# Substitutions in a minibinder against a DUF1292 protein

## The target and its site

The target was a bacterial DUF1292 domain-containing protein, possibly a single domain of it. Its site comprised a group of strands, the adjoining loops and parts of the helices. All structures and binding outcomes described here were computed predictions, and none was measured.

Target sequence: MEIEIAARQYHDQEGTARRFHYFLTIDQEETPQFFCENYGVRVAEEAGTETVIPMITTSAARIDELIALLVENQVGPAGLMDVVMEWL

Starting minibinder, 89 residues: MIEMTGKKAIQVIKKELKRQGLEDKPLHFDEEIGAFVIDIGDDPLIAYIKSVASGAPLKADSLDDLLEKLEDNENEEFNFHIPIARKLN

Predicted complex (target, then binder):
């Protein structure tokens, strides 16, 4: 399940307009012993490039912080994994 | 799931345990779940750690044993996932 949280447009160093879409991903896990919702992110550029990192955290507060960081810094698909790895 | 080296996994585990206040809690590998468990009542911390190359879970008898094994494999890649789960039973 995915929910679009934001879309942002900006110009890169060459002056080219780029538009990124930021999605919250939700994956439910249930075993006989436990249940949780796992939150991840998808960042997609309008030109069809995207990166998906599912199941990052089960904390709604933490994933909200991550998505805000991604949007605020205009993180694109290519940079997504590096930012997530540093943020963990 | 995130693929990370054993070195990065050590950092993530230590940071999450500190964030949750669980550094002193016993950890064990649960064969039925296929994951590490720290039982803290209603919301156990569970960690899935599997070798990318073999698909086999990394097993250990304690937190110290787990960290030693990750240090010994610091350049190997693991599929890593730490849910905080709601106990159903």
């Amino acid at each position: 399940m995915e929910i679009e949280i934001a879309a942002r447009q900006y110009h890169d160093q060459e002056g080219t307009a780029r538009r990124f879409h930021y999605f919250l991903t939700i994956d439910q896990e249930e075993t006989p012993q436990f249940f949780c919702e796992n939150y991840g992110v998808r960042v997609a550029e309008e030109a069809g490039t995207e990166t998906v990192i599912p199941m990052i955290t089960t904390s709604a507060a933490r994933i909200d912080e991550l998505i805000a960081l991604l949007v605020e810094n205009q993180v694109g698909p290519a940079g997504l994994m590096d930012v997530v790895m540093e943020w963990l | 799931m995130i693929e990370m080296t054993g070195k990065k996994a050590i950092q993530v585990i230590k940071k999450e345990l500190k964030r949750q206040g669980l550094e002193d809690k016993p950890l064990h590998f649960d064969e039925e779940i296929g994951a590490f468990v720290i039982d803290i009542g209603d919301d156990p911390l569970i960690a899935y750690i599997k070798s990318v190359a073999s698909g086999a879970p990394l097993k250990a008898d304690s937190l110290d044993d787990l960290l030693e094994k990750l240090e010994d494999n610091e350049n190997e890649e693991f599929n890593f996932h730490i849910p905080i789960a709601r106990k159903l039973n």

In the starting model, the binder's fifth strand and the loop after it formed backbone hydrogen bonds with target Phe35 and Gln33, while several nonpolar side chains gathered around target Phe34. The binder's first strand reached target Ile53, and its first helix lay against target Arg62, Met85 and Leu88. Each mutant was made from, and compared with, the current lead, meaning the best design so far. Initially this was the starting design.

## The two ends of the binder

The first mutant combined p.Ile2Trp and p.Leu88Ile. Binder Ile2, in the first strand, had rested against target Ile53. Binder Leu88, in the terminal loop, had contacted target Glu30, Gln33, Phe34 and Phe35 and shared a backbone hydrogen bond with Gln33. In the model, the pair rendered the binder less sticky toward the target, and it was not kept. No reliable bound arrangement emerged. The bulk of tryptophan or the altered branching of isoleucine could have disturbed packing, but their effects were not separated.

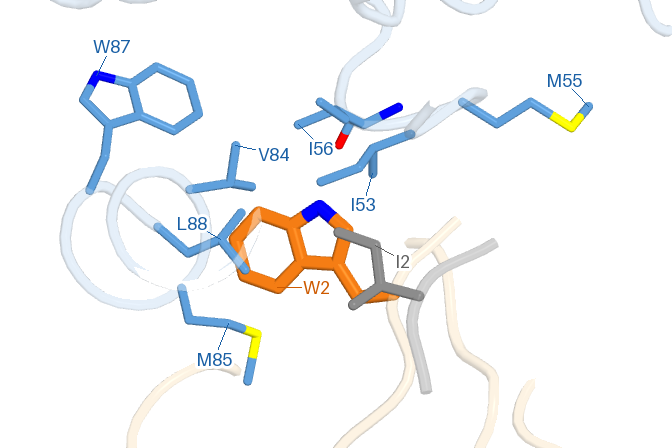
Binder p.Ile2Trp overlaid on the starting pose, with the old side chain gray, the new one orange and target residues, including Ile53, Met55 and Met85, blue. Each close-up shows one of several predicted models, with close polar atoms joined by dashes; the text counts only contacts that most of the models share.

The substitutions p.Met1Trp and p.Lys87Asn changed two peripheral residues. Binder Met1 had only grazed target Pro54 and Met55, as fifth-strand Lys87 had target Gln33 and Phe34. With both substitutions, the binder was predicted to bind less avidly, and the current lead stood. The mutant could not be placed with confidence, and the faint original contacts did not explain the decline.

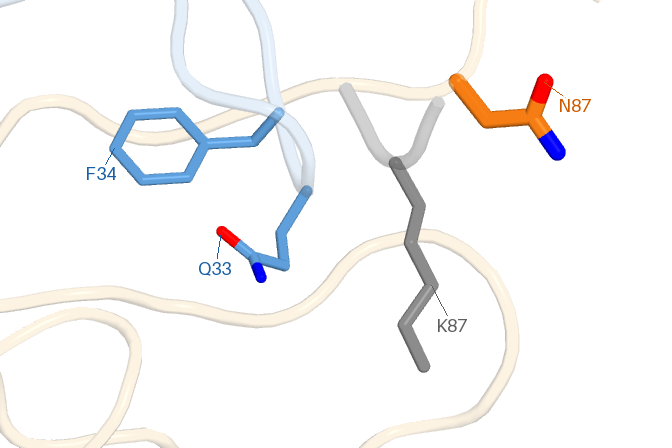
Binder p.Lys87Asn overlaid on the starting pose beside target Gln33 and Phe34.

The substitution p.Asn79Asp put a negative charge at a fifth-strand position that had no consistent contact with the target. Predicted affinity was essentially unaltered, and the change was not adopted. Asp79 also stayed clear of the target, which probably explained the tolerance. Elsewhere, binder Ile2 gained contact with target Leu88, and binder Glu32 lost its hydrogen bond to target Gln33.

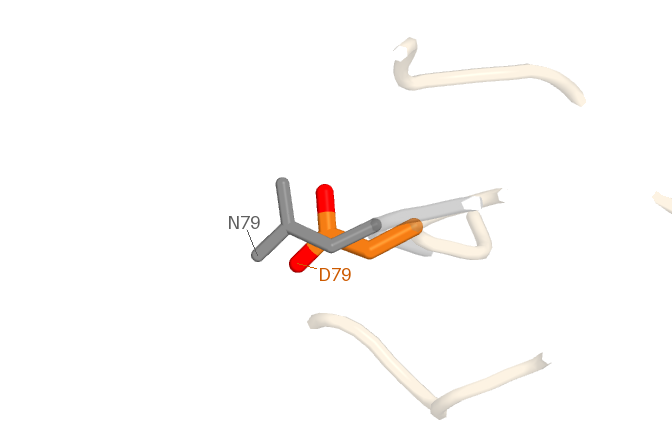
Binder p.Asn79Asp, with no target residue near enough to be drawn.

## The first helix and the interface strands

In the binder's first helix, p.Lys8Tyr replaced a lysine that had lain against target Met85 and hydrogen-bonded to its backbone. This rendered the modelled binder far less sticky, and it was discarded. The position of the mutant on the target was uncertain. A rigid aromatic ring plausibly could not reproduce the way lysine lays a flexible chain along methionine while its amino group reaches the backbone.

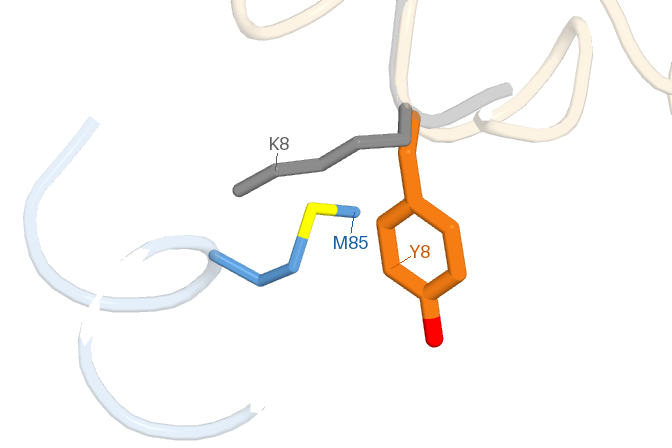
Binder p.Lys8Tyr overlaid on the starting pose near target Met85.

In the fifth strand, p.Ala85Glu replaced a methyl group that had sat against target Phe34. With glutamate there, the binder was expected to bind far less avidly, so alanine was retained. No dependable complex was obtained. The larger, charged side chain was probably hard to accommodate beside the aromatic ring, and nearby target Glu29 and Glu30 may have repelled it.

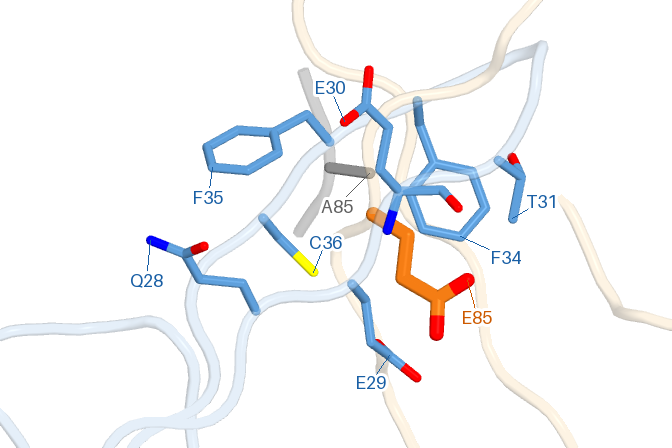
Binder p.Ala85Glu overlaid on the starting pose among target Glu29, Glu30, Phe34 and Cys36.

The substitution p.Ile2Arg introduced a long, charged side chain where the binder had met target Ile53. Computed affinity was severely compromised, and the current lead was unchanged. The model gave no trustworthy placement for the mutant. One reading was that the starting interface depended on this nonpolar contact to hold its orientation.

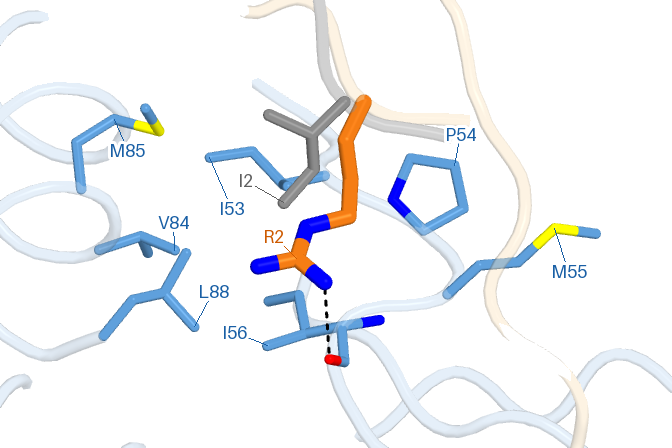
Binder p.Ile2Arg with target Ile53, Pro54, Met55 and Met85.

The next mutant carried p.Met4Leu and p.Lys8Ser. First-strand Met4 had brushed target Met85 and Leu88, and binder Lys8 had supplied packing and a hydrogen bond at Met85. Together the substitutions made the binder less sticky in the prediction, and both were dropped. New contacts could not be assigned. Serine was probably too short to stand in for lysine, although leucine may also have contributed.

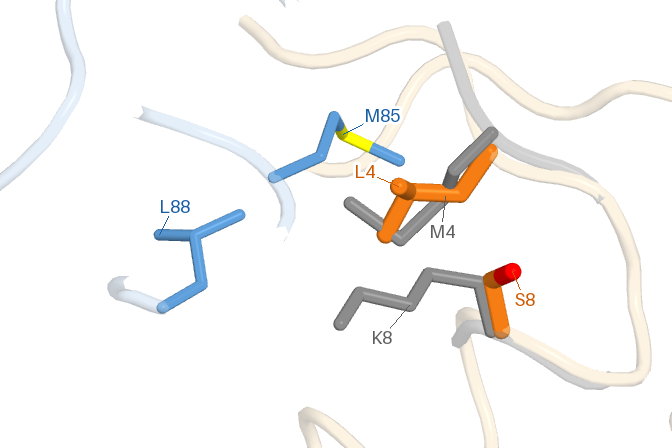
Binder p.Met4Leu and p.Lys8Ser overlaid on the starting pose near target Met85 and Leu88.

Combining p.Ile2Trp with p.Ala85Glu altered the residues that had touched target Ile53 and Phe34, respectively. With this combination, far less avid binding was predicted, and it was rejected. The bound geometry was unresolved. Because p.Ala85Glu alone had caused a large decline, it could account for the result, leaving the part played by tryptophan unknown.

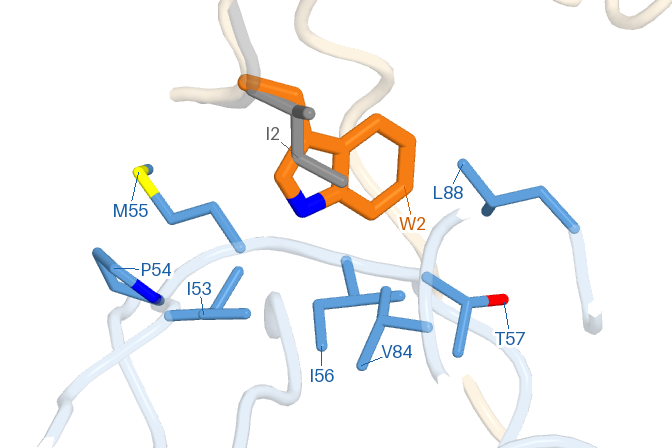
Binder p.Ile2Trp overlaid on the starting pose near target Ile53, Pro54, Met55 and Ile56.

The pair p.Lys8Ile and p.Arg86Met removed two positive charges. Binder Lys8 had engaged target Met85, and fifth-strand Arg86 had paired with target Phe35 backbone to backbone. Modelled affinity was heavily compromised, and neither substitution was kept. No convincing docking was found. Isoleucine could not form the side-chain hydrogen bond of lysine, whereas methionine could in principle preserve the backbone pairing. Losing positive charge against an acidic target may also have mattered.

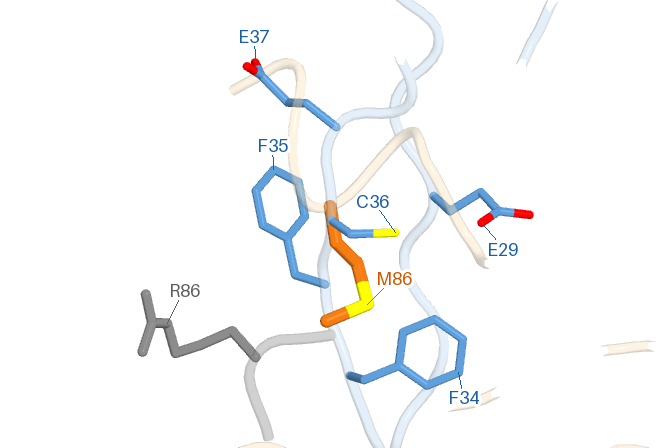
Binder p.Arg86Met overlaid on the starting pose beside target Phe34, Phe35, Cys36 and Glu37.

## Along the fifth and first strands

The substitution p.Ile84Pro affected a fifth-strand residue whose backbone had hydrogen-bonded to target Thr58. It rendered the binder less sticky in the model and was set aside. The resulting complex was too uncertain to interpret. Proline lacks an amide hydrogen and restricts the backbone, so it may have distorted the strand at this contact.

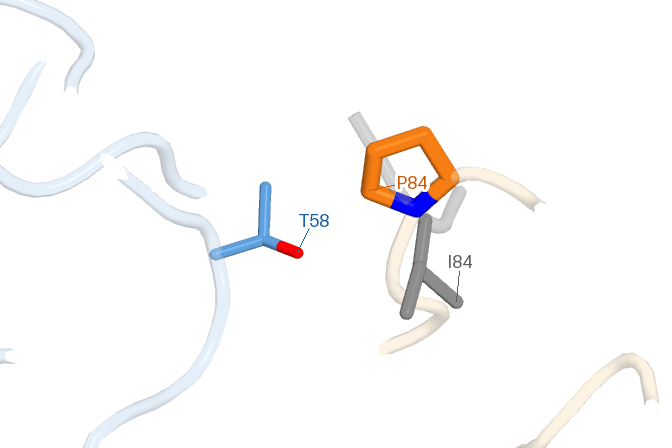
Binder p.Ile84Pro with target Thr58.

Further along, p.Arg86Asn and p.Lys87Asp were made together. Binder Arg86 had bonded to the backbone of target Phe35, while Lys87 had lightly touched target Gln33 and Phe34. With these changes, the binder was computed to bind far less avidly, and the current lead remained. It had no well-defined bound position. The shift toward negative charge probably suited the acidic target strands poorly, and both new residues are weak strand formers. Neither was tested alone.

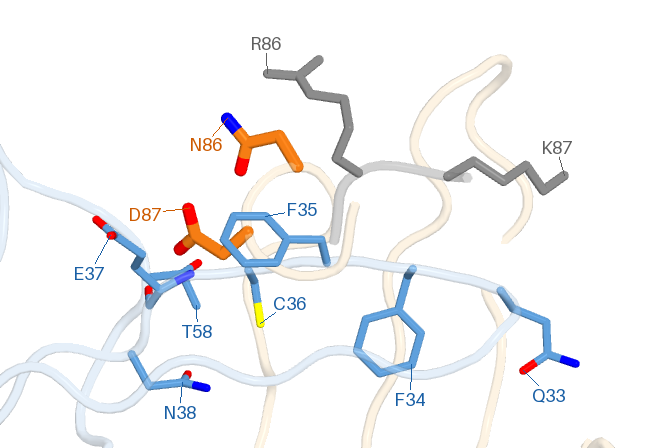
Binder p.Arg86Asn and p.Lys87Asp overlaid on the starting pose near target Gln33, Phe34, Phe35 and Glu37.

In the first strand, p.Glu3Tyr replaced a glutamate in only marginal contact with target Met85. Predicted affinity was compromised, so glutamate stayed. The mutant could not be reliably positioned, and so small an original contact offered no clear explanation.

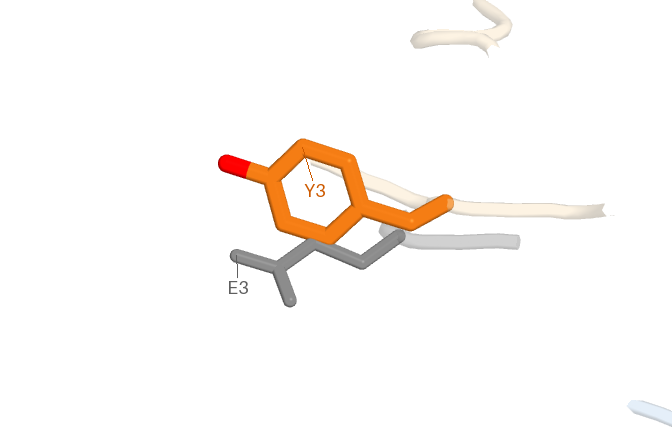
Binder p.Glu3Tyr, with no target residue close enough to be shown.

Beside it, p.Ile2Lys exchanged the binder's nonpolar partner for target Ile53 for a flexible, charged residue. This left the modelled binder far less sticky and was not carried forward. No credible binding mode emerged. The resemblance to p.Ile2Arg suggested that the starting interface tolerated a charge in place of this packing poorly.

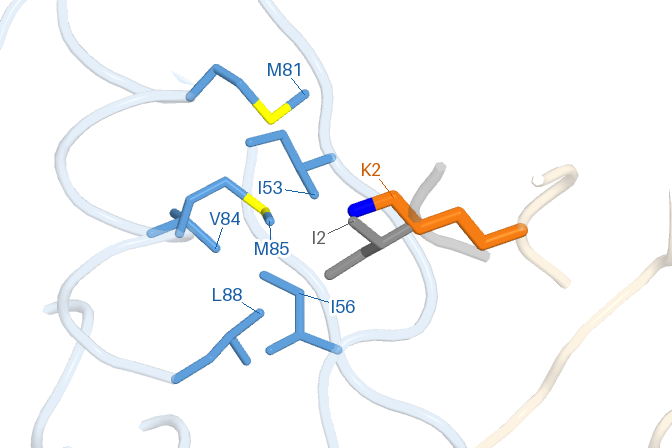
Binder p.Ile2Lys with target Ile53, Ile56, Val84 and Met85.

## Around target Cys36, Phe34 and Arg62

Another mutant combined p.Gln20Asn with p.Pro83Gln. Binder Gln20, in the first helix, had made no persistent target contact, and fifth-strand Pro83 had only skimmed target Glu29, Cys36, Asn38 and Thr58. With the pair, the binder was predicted to bind far more avidly, and this mutant became the current lead.

Gln83 hydrogen-bonded to target Glu29 and Asn38 and lay against Cys36, whereas Asn20 remained unengaged. Binder Met4 also settled against target Met85, and binder Ala85 against target Cys36. The glutamine amide can both donate and accept hydrogen bonds, which suited this polar patch, and removing proline may have relaxed the strand. The contacts pointed to position 83, although no mutant separated the two substitutions.

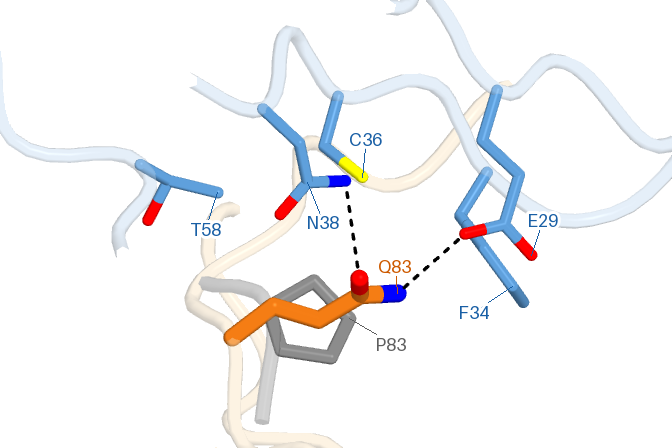
Binder p.Pro83Gln with target Glu29, Phe34, Cys36, Asn38 and Thr58.

On that background, p.Arg19Thr was paired with p.Ile46Val. First-helix Arg19 had leaned on target Arg62 despite their like charges, and fourth-strand Ile46 had contacted target Phe34. Computed affinity was severely compromised, and both substitutions were discarded.

Thr19 made no lasting contact, while Val46 still reached Phe34. Binder Glu16 gained a salt bridge to target Arg62, but binder Lys15 now brought its own positive charge near that arginine. The recently gained contacts of binder Met4 with target Met85 and binder Ala85 with target Cys36 disappeared. Shortening one or both side chains may have shifted the binder and loosened its packing, at a cost the salt bridge did not repay.

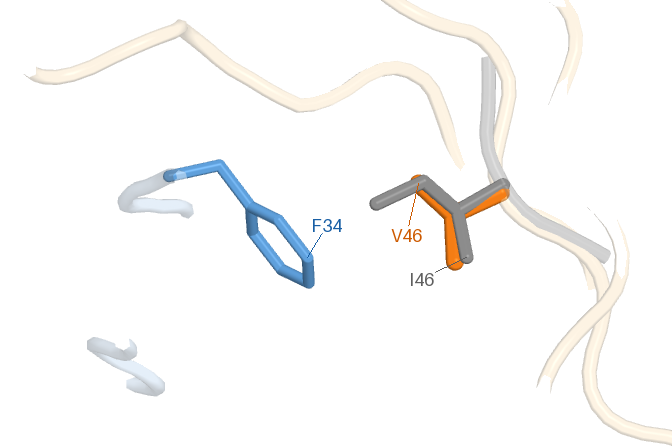
Binder p.Ile46Val with target Phe34.

In the fourth strand, p.Pro44Trp replaced a residue with no regular target contact. It rendered the binder stickier in the model and joined p.Gln20Asn and p.Pro83Gln in the current lead. Trp44 made only glancing contact with target Gln33 and Phe34, too little to explain the gain fully. The indole may have sheltered the rim of the Phe34 patch, or the strand may have benefited from losing proline.

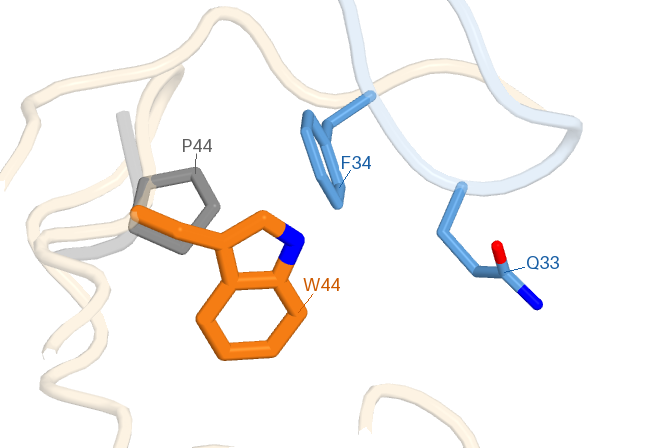
Binder p.Pro44Trp with target Gln33 and Phe34.

## The target's Ile53 patch and Gln33 loop

The substitution p.Ile2Arg was then made in this current lead, where binder Ile2 still rested on target Ile53. With arginine, the binder was expected to bind much as before, and isoleucine was kept. Arg2 hydrogen-bonded to the backbone of target Pro54 and Met55 and lay along Met85, while binder Gln83 lost its packing with target Cys36. The same substitution had been very damaging in the starting design. Better anchoring elsewhere may now have held the binder in place while arginine found alternative partners.

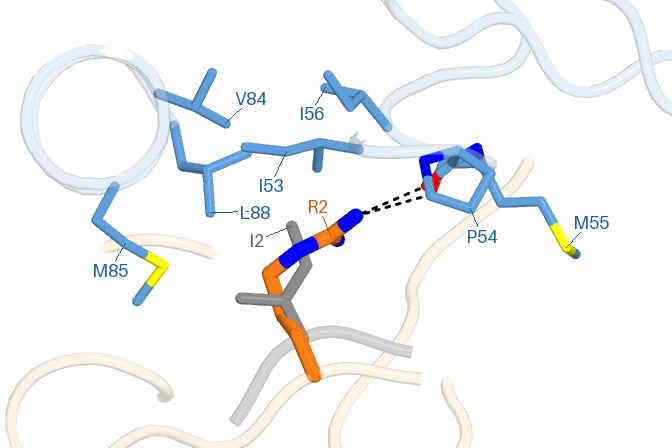
Binder p.Ile2Arg among target Ile53, Pro54, Met55 and Met85.

The substitution p.Leu88Arg changed the binder loop residue that had contacted target Glu30, Gln33, Phe34 and Phe35. Predicted affinity was about the same, and the change was not adopted. Arg88 preserved the backbone hydrogen bond with target Gln33 and packed against Glu30, Pro32, Gln33 and Phe34. It added a salt bridge to target Glu30 and a hydrogen bond to the Thr31 backbone. However, it no longer packed against Phe35, and binder Gln83 again lost its packing with target Cys36. These losses, with the cost of stripping water from charged groups, may have offset the polar gains.

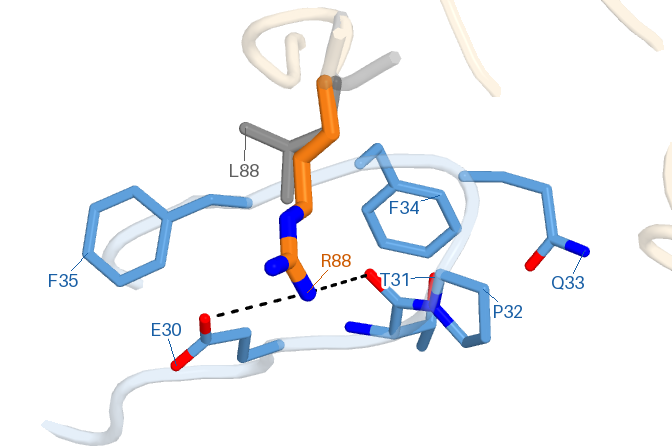
Binder p.Leu88Arg with target Glu30, Thr31, Pro32, Gln33, Phe34 and Phe35.

## The whole interface

The best design overall carried p.Gln20Asn, p.Pro44Trp and p.Pro83Gln. Its predicted binding was far better than that of the starting design, and its interface was modelled with confidence.

Final sequence: MIEMTGKKAIQVIKKELKRNGLEDKPLHFDEEIGAFVIDIGDDWLIAYIKSVASGAPLKADSLDDLLEKLEDNENEEFNFHIQIARKLN

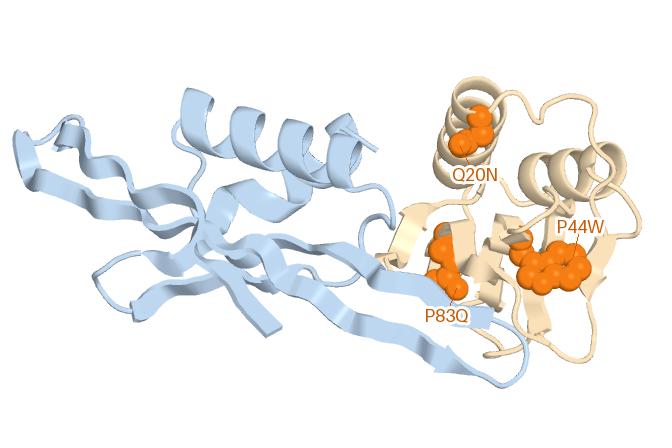
The final complex, with the target pale blue, the binder pale orange and the side chains from p.Gln20Asn, p.Pro44Trp and p.Pro83Gln as orange spheres.

The predictions favored a binder whose residues 84, 86 and 88 made backbone hydrogen bonds to target Thr58, Phe35 and Gln33, respectively. Glutamine at binder position 83, introduced together with Asn20, matched target Glu29 and Asn38, and binder His81 also bonded to Asn38. Around target Phe34, the favored arrangement was a small Ala85 with nonpolar Ile33, Ile46 and Leu88, and tryptophan rather than proline at 44. Arginine served about as well as leucine at 88. On the other side of the site, the best models kept binder Lys8 and Met4 against target Met85, and binder Ile2 against target Ile53. Arginine at position 2 was tolerated only in the improved background.

The predictions disfavored glutamate at binder position 85, proline at 84, tyrosine at 3 and, in the starting background, a positive charge at 2. Every mutant that replaced Lys8 fared worse. So did those that replaced Arg86 or Lys87, placed tryptophan at 2, or shortened Arg19 and Ile46, although that evidence came only from paired substitutions.